# Designing a minibinder against an Actinomycetota PBP-family protein

A phenylalanine set in a loop is the landmark of this site on a PBP-family phospholipid-binding protein from Actinomycetota. Nearby lie a leucine-rich helix and several arginines.

Target sequence: MPANPLGLLLRGRRAGHRTLAWADPGLDAPETFALTSPAFDNGAPIPDRHRGRLRGPNVSPALSWTTPPAETRELVLIVQDPDVPFSRPATHALAVGIDPAAHGIPENGLAEPSPVRGIRHGRGGFGRRGYAGPLPIRSHGAHTYAFQLFALDESIDLPASFTLADTLRAMRGHVIARARLDGTYEIR

The starting design was a helical minibinder of 64 residues: MRRRKLSEKEIEEKLKSFTKEPKDGNPDAEFFEKILEFGVEYGLLTPEDEEEFKAAIAMLKAER

Co-folded model of the target and the binder:
């Protein structure tokens, strides 16, 4: 298949990792627990099973984490692509109410509605709630999908319909630990 | 004829013209709208690519 000339010409245009929630000083915290997936190693390609709609089945990967600090009341997961050719990263998942004692989310556990008790989704990019898998522009190079898991010392109070901005605002001052897992995806 | 094949240099020059200051407050969305229109006009996009650009534009507008 021939390259997408628009993707090639946009290759140098990326939001940048400095635009991630991870880079927000108000969410900085020690990395005292780990986030992993049986589907891919940190920095490795995400399997096609987890690719977004139009080209894939949009099944969220299973996630596992080690024990966060004992004071943790809630985990928040924010999945972002900082390599989109926009001024801000694309938000691929925004999930709150995650039970730290569960130590993981099963495959497709980030569906809307979530089959996992307690999980609620905010509106991410693409105007949707729930996991939206990789959909990078063809011939734009590899994109990073940063799975950013934040441990909070209290439960955050969010309305029934909430945004990334609402979530970030509620999290500030409450993040006591965090973990990150990066996957990649590229459409040539 | 209305559409001719463009060289890589001609495509690059056209893309540069789309970076001029936009009139509304959503410059990423306006830029991508121009990219989509250009790609469709000159047959540069597969149907799948076209759908991806449309999704990107919708996301940019929803995040405002």
């Amino acid at each position: 298949m021939p390259a997408n000339p628009l993707g090639l010409l946009l290759r140098g245009r990326r939001a940048g990792h400095r635009t991630l929630a991870w880079a927000d000083p108000g969410l900085d915290a020690p990395e005292t627990f780990a986030l992993t997936s049986p589907a891919f190693d940190n920095g490795a390609p995400i399997p096609d099973r987890h690719r977004g709609r139009l080209r894939g089945p949009n099944v969220s990967p299973a996630l596992s984490w080690t024990t966060p600090p004992a004071e943790t009341r809630e985990l928040v997961l924010i999945v972002q692509d900082p390599d989109v050719p926009f001024s801000r990263p694309a938000t691929h998942a925004l999930a709150v109410g995650i039970d730290p004692a569960a130590h993981g989310i099963p495959e497709n556990g980030l569906a809307e509605p979530s089959p996992v008790r307690g999980i609620r989704h905010g509106r991410g990019g693409f105007g949707r709630r729930g996991y939206a898998g990789p959909l990078p522009i063809r011939s734009h190079g590899a994109h990073t999908y940063a799975f950013q898991l934040f441990a909070l010392d209290e439960s955050i109070d969010l309305p029934a319909s909430f945004t990334l901005a609402d979530t970030l605002r509620a999290m500030r001052g409450h993040v006591i630990a965090r973990a990150r897992l990066d996957g990649t995806y590229e459409i040539r | 004829m209305r559409r001719r094949k463009l060289s890589e240099k001609e495509i690059e020059e056209k893309l540069k013209s789309f970076t001029k200051e936009p009139k509304d407050g959503n410059p990423d969305a306006e830029f991508f709208e121009k990219i989509l229109e250009f790609g469709v006009e000159y047959g540069l996009l597969t149907p799948e690519d076209e759908e991806e650009f449309k999704a990107a534009i919708a996301m940019l507008k929803a995040e405002r």

All structures and binding outcomes here were computed, and none was measured. Each variant was made from and compared with the template, meaning the best design up to that point.

## 1. E12I+D28S+F31E

In the binder's first helix, E12 lay against target L9. The loop residue D28 formed a salt bridge with target R13, hydrogen-bonded to S87 and touched F86, while F31 in the second helix covered target L10 and R13.

Predicted affinity fell, and the template was kept. The variant could not be placed reliably on the target. Losing the salt bridge or putting a charge beside target L10 might have been responsible, but the changes were not separated.

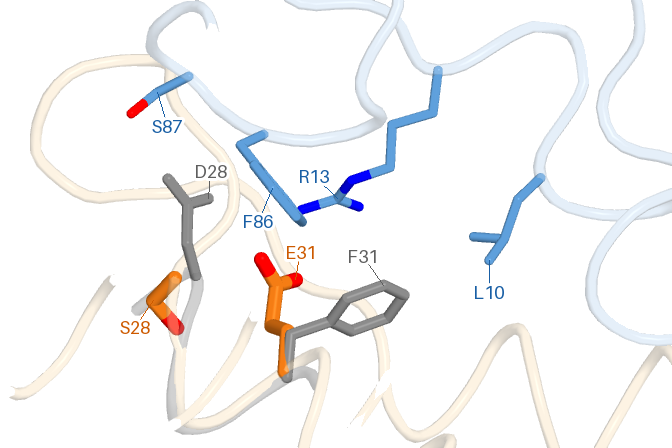
D28S and F31E near target L10, R13, F86 and S87, with old side chains in gray, new ones in orange and target residues in blue. Dashes in these pictures mark polar contacts in a single prediction; the text counts only contacts that most of the models share.

## 2. T19V

Binder T19, in the first helix, had no lasting contact with the target. Replacing it with valine left predicted affinity about level, and the change was dropped. V19 only grazed target R13, probably burying too little surface to matter.

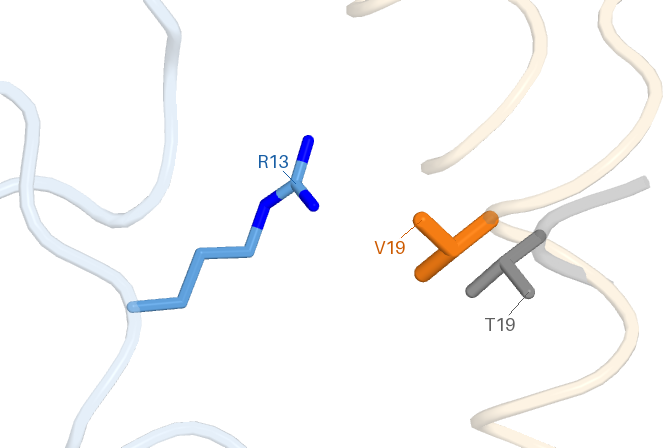
T19V beside target R13.

## 3. I35R

I35 in the binder's second helix rested on target L6. Arginine here was predicted to weaken binding, so isoleucine stayed. No dependable bound arrangement emerged. A long, charged side chain is likely a poor neighbor for a leucine, and it may also have disturbed the binder's own packing.

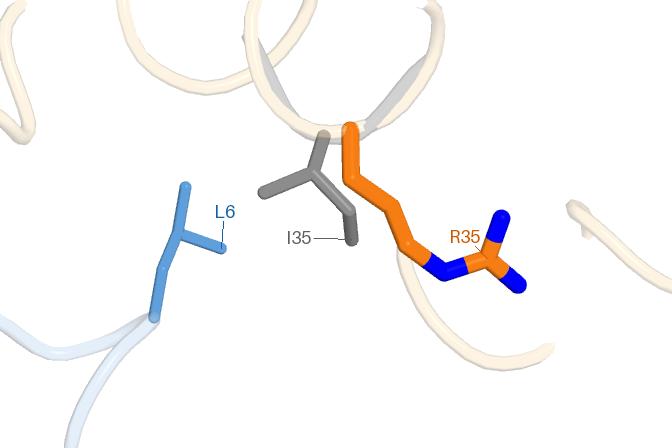
I35R beside target L6.

## 4. M59W

From the binder's third helix, M59 reached target F86, A90, G125 and F126. With tryptophan, predicted affinity hardly moved, and the template stood.

W59 kept A90, G125 and F126 but gave up F86, while binder A62 came against target F126. The larger ring seems to have traded one nonpolar contact for another.

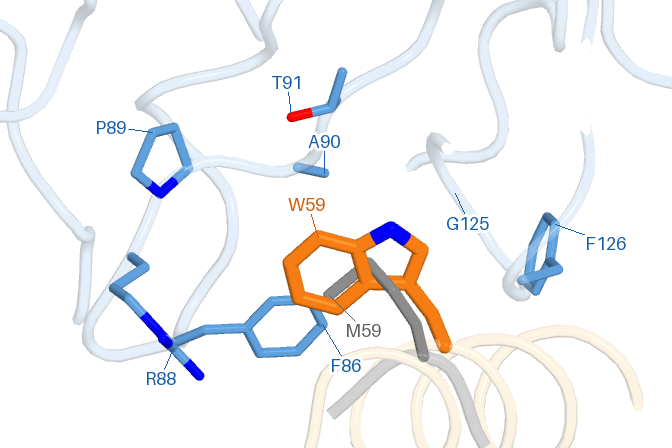
M59W among target F86, A90, G125 and F126.

## 5. K16R+E52V+A56H

Binder K16, in the first helix, made no steady target contact. In the third helix, E52 formed a salt bridge with target R55, and A56 touched target F86.

Predicted affinity rose sharply, and this variant became the template. V52 settled against target L135 and I137. H56 contacted target F86, F126 and L135 and hydrogen-bonded to the L135 backbone. Binder E48 took up a salt bridge with target R55, and binder D49 packed against target R138.

R16 still made no steady contact, so the likeliest explanation was better filling of the nonpolar patch around target L135 and I137. No change was tested alone, however, so none could be given the credit.

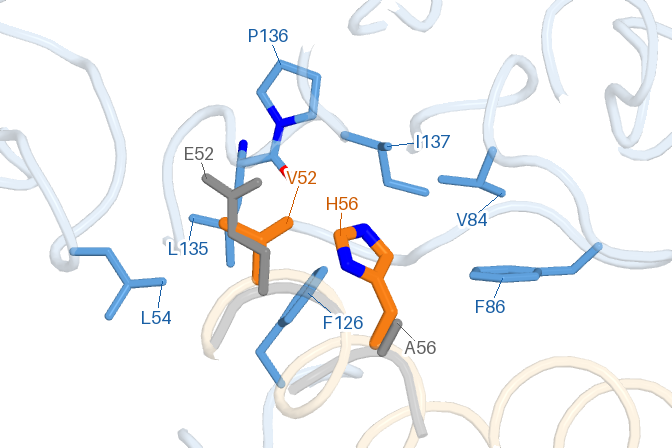
E52V and A56H with target F86, F126, L135 and I137.

## 6. P22I

Binder P22, in the first helix, had no regular partner on the target. Isoleucine was predicted to strengthen binding and was carried forward.

I22 lay against target L9 and R13, and the surrounding contacts shifted. Binder F18 met target L9 and binder P27 met target R13, while binder I11 and E12 left target L9 and binder L15 left target L6. Isoleucine offers a branched nonpolar surface and, unlike proline, a backbone NH, so both packing and helix geometry may have contributed.

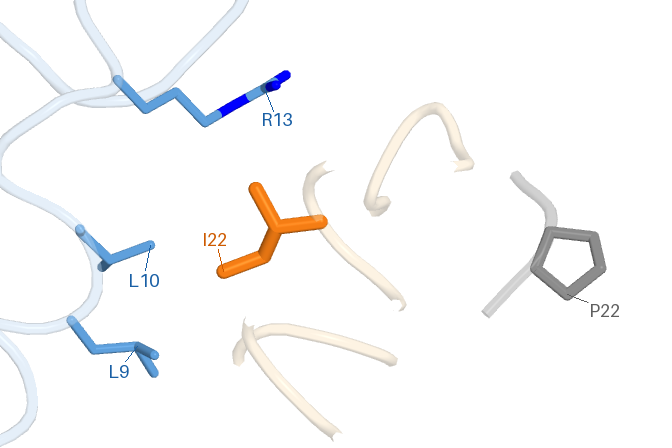
P22I near target L9, L10 and R13.

## 7. E63M

Near the end of the binder's third helix, E63 only brushed target R88 and P89. Predicted affinity rose with methionine, which joined the template.

M63 packed against target R88 and made a backbone hydrogen bond to it. Glutamate might look like the natural partner for arginine, but E63 had formed no salt bridge. Methionine probably made better use of the arginine's nonpolar stem.

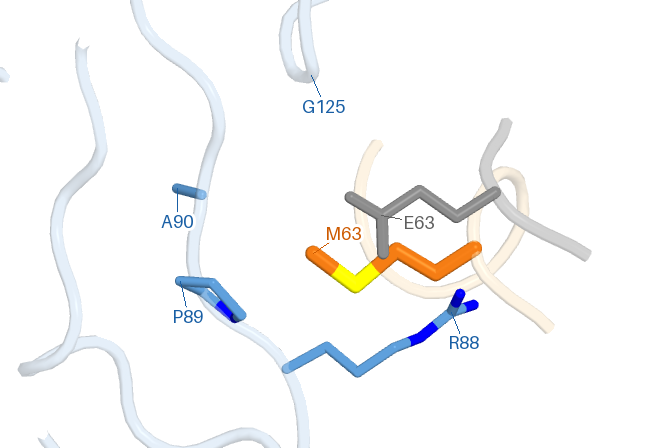
E63M beside target R88, P89, A90 and G125.

## 8. T19V+F32Y+A62R

In this template, binder T19 just reached target L9, and F32 in the second helix sat against target L10 and F86. A62, in the third helix, had no steady contact. Together the changes made little difference to predicted affinity, and none was kept.

V19 packed against target L9. Y32 retained the ring's contacts and added hydrogen bonds to target R13 and the P85 backbone. R62 hydrogen-bonded to the target G125 backbone and touched G127, while binder I35 lost target L6. The added contacts did not account for the flat result.

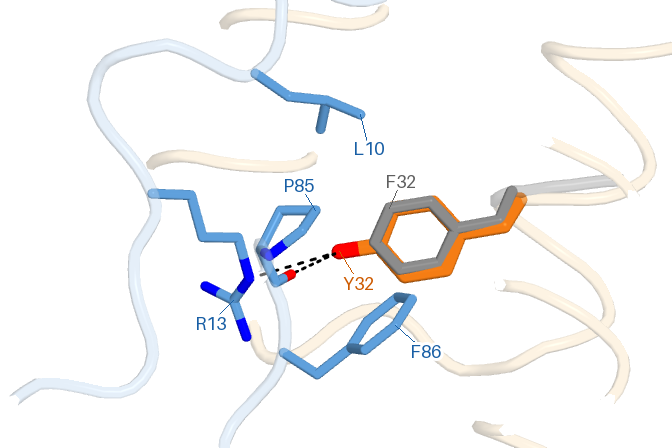
F32Y with target L10, R13, P85 and F86.

## 9. F53V

F53, in the binder's third helix, spanned target L6, L10 and I137. Shrinking it to valine lowered predicted affinity, and phenylalanine was retained.

V53 reached only L6. Binder I22 also lost target L9 and L10, and binder H56 lost its hydrogen bond to target L135, although binder G25 and N26 found target R13 and S87, respectively. Valine was probably too short to link the target's helix with its I137 loop.

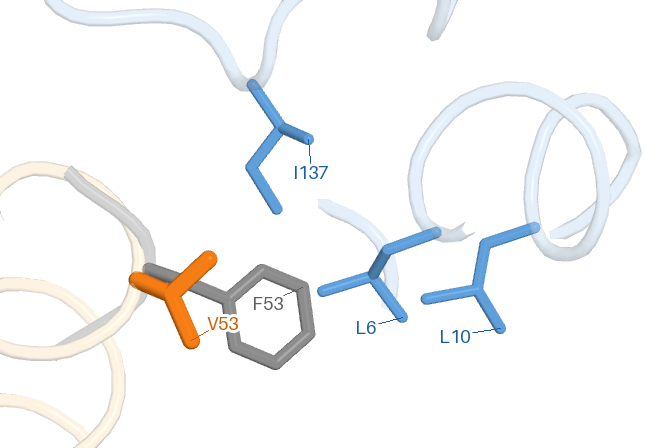
F53V facing target L6, L10 and I137.

## 10. F32Y

Binder F32, lying against target L10 and F86, was changed on its own. Predicted affinity was essentially unchanged, so the template stayed.

Y32 again kept both contacts and hydrogen-bonded to target R13 and the P85 backbone. Those bonds may only have repaid the cost of taking the hydroxyl out of water.

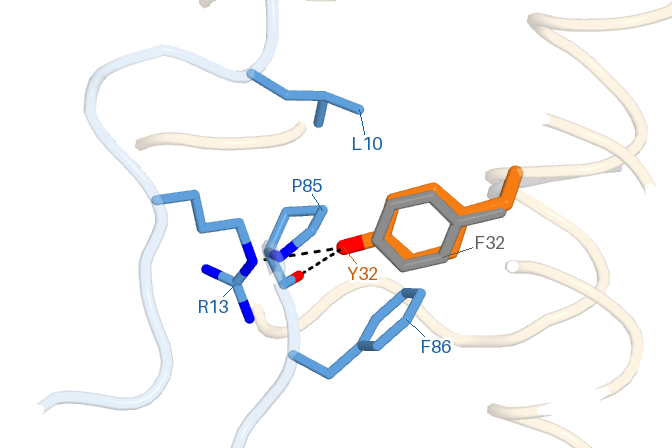
F32Y among target L10, R13, P85 and F86.

## 11. F18M+T19V+F53I

Binder F18 rested on target L9, which T19 only skimmed, and F53 bridged target L6, L10 and I137. The combination was predicted to weaken binding and was set aside.

M18 held no steady contact, V19 met target L9, and I53 reached only target L6. Binder I22 lost target L9 and L10, and binder L44 lost target P5. Binder R16, G25 and N26 gained contacts with target L9, R13 and S87, respectively. The resemblance to F53V pointed toward the missing ring at position 53, though F18M could have contributed too.

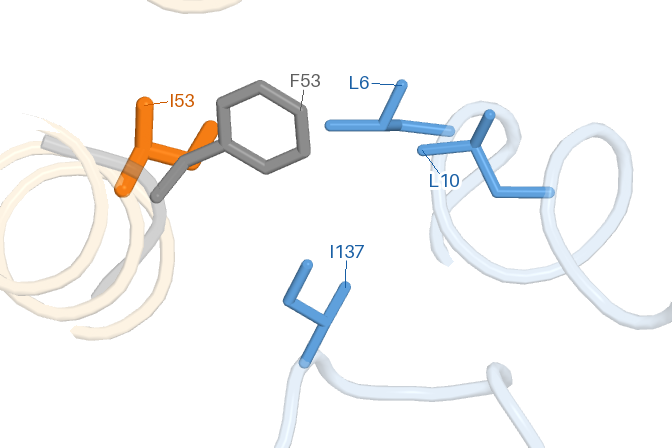
F53I facing target L6, L10 and I137.

## 12. K20D

Binder K20, in the first helix, had no consistent contact with the target. Reversing its charge left predicted affinity much as before, and lysine stayed.

D20 made no steady contact either, which probably explained the tolerance. Binder G25 gained a backbone hydrogen bond to target R13, while binder I22 lost target L9 and L10. The I22 contacts could evidently lapse without a clear penalty.

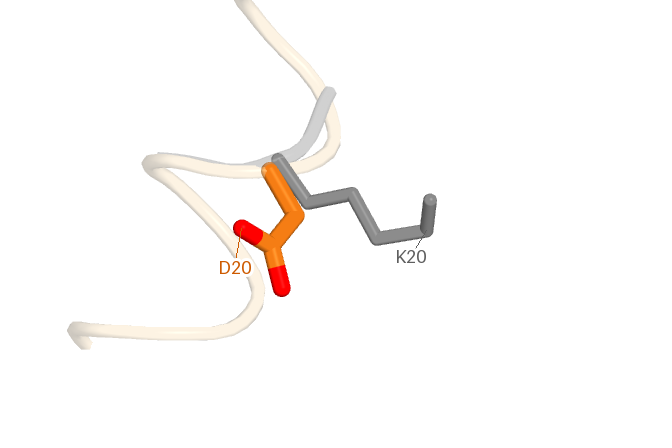
K20D, with no target residue close enough to be drawn.

## 13. D49E

In the binder's third helix, D49 packed against target N4 and R138 and formed a salt bridge with the latter. Lengthening it to glutamate made predicted affinity fall steeply, so aspartate was kept.

E49 preserved the salt bridge and hydrogen-bonded to target N4, and binder F38 met target L6. However, binder H56 lost its hydrogen bond to target L135, binder M59 left target F126, and binder I22 left target L10. Accommodating the extra methylene may have displaced the third helix, spoiling the fit farther along.

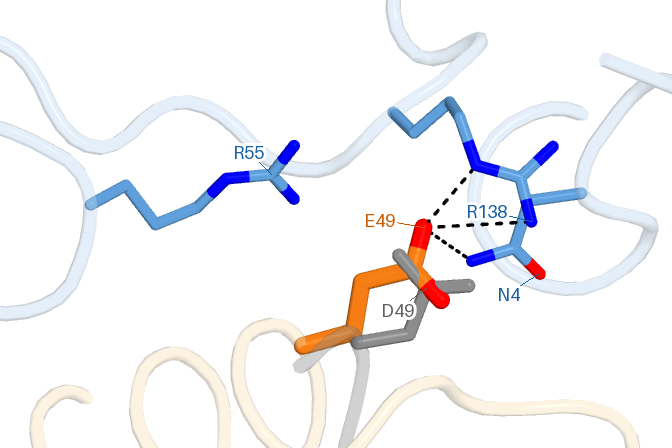
D49E with target N4, R55 and R138.

## 14. I22K

Binder I22 lay against target L9 and L10 in the template. Lysine was predicted to weaken binding and was not adopted.

K22 made no steady contact. Binder I11, E12 and L15 returned to the target leucines they had touched before P22I, while binder P27, I35 and H56 lost target R13, L6 and I137, respectively. Lysine also has a backbone NH, so isoleucine's advantage probably involved its nonpolar side chain and not just the removal of proline.

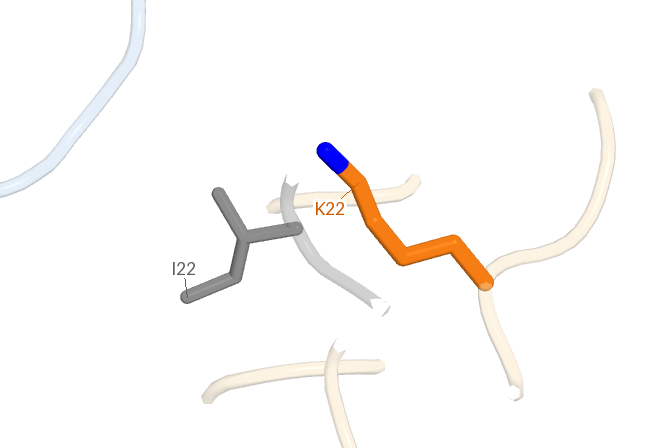
I22K, with no target residue near enough to be shown.

## 15. L45V

L45, in the loop before the binder's third helix, touched target L6. Predicted affinity held roughly steady with valine, and the template was unchanged.

V45 still reached target L6, although binder I35 no longer did. A smaller nonpolar side chain appeared to be enough here.

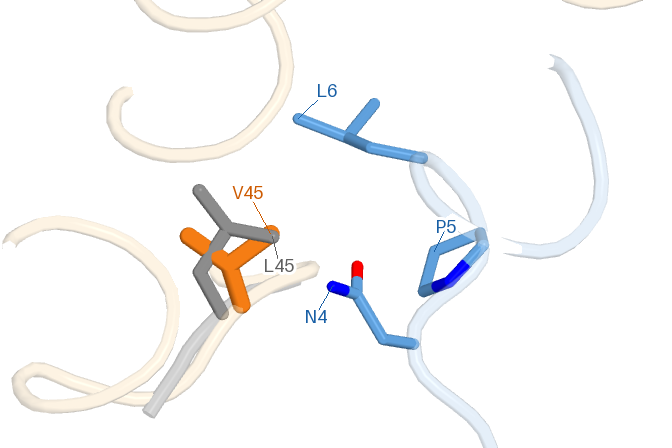
L45V near target N4, P5 and L6.

## The final design

The best design was variant 7, carrying K16R+P22I+E52V+A56H+E63M. It had a confidently modelled interface and was predicted to bind far more strongly than the starting design.

Final sequence: MRRRKLSEKEIEEKLRSFTKEIKDGNPDAEFFEKILEFGVEYGLLTPEDEEVFKAHIAMLKAMR

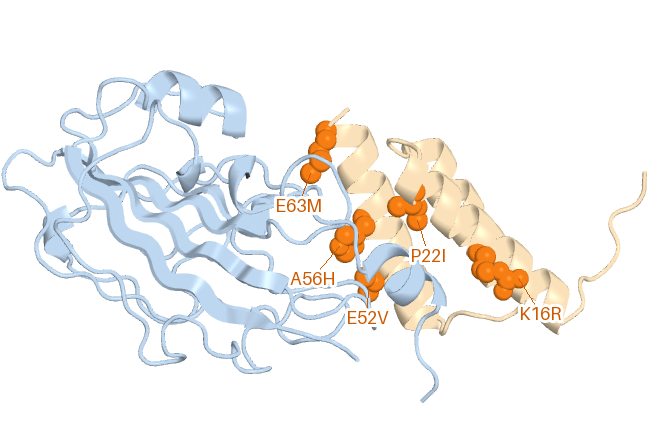
The final complex, with the target in pale blue, the binder in pale orange and side chains that differ from the start as orange spheres.

## What the target wants from a binder

The predictions favored nonpolar coverage of the target's leucine helix and the loops around F86 and I137, with the binder's third helix supplying much of it. They favored a large aromatic at binder position 53 to span target L6, L10 and I137. The short aspartate at 49 suited target R138 far better than glutamate did.

V52 and H56, favored as part of one combined variant, supplied packing near target I137 and a hydrogen bond to the L135 backbone. Isoleucine was preferred at binder position 22, beside target L9 and L10, and methionine at 63, against target R88. Binder F32 and M59 covered target F86 and its neighbors and tolerated tyrosine and tryptophan, respectively. Positions 19, 20 and 45 were indifferent to the changes tried.

The predictions argued against positive charges at binder positions 22 and 35, shrinking F53, lengthening D49, and the combination E12I+D28S+F31E. Extra hydrogen bonds alone did not ensure higher predicted affinity.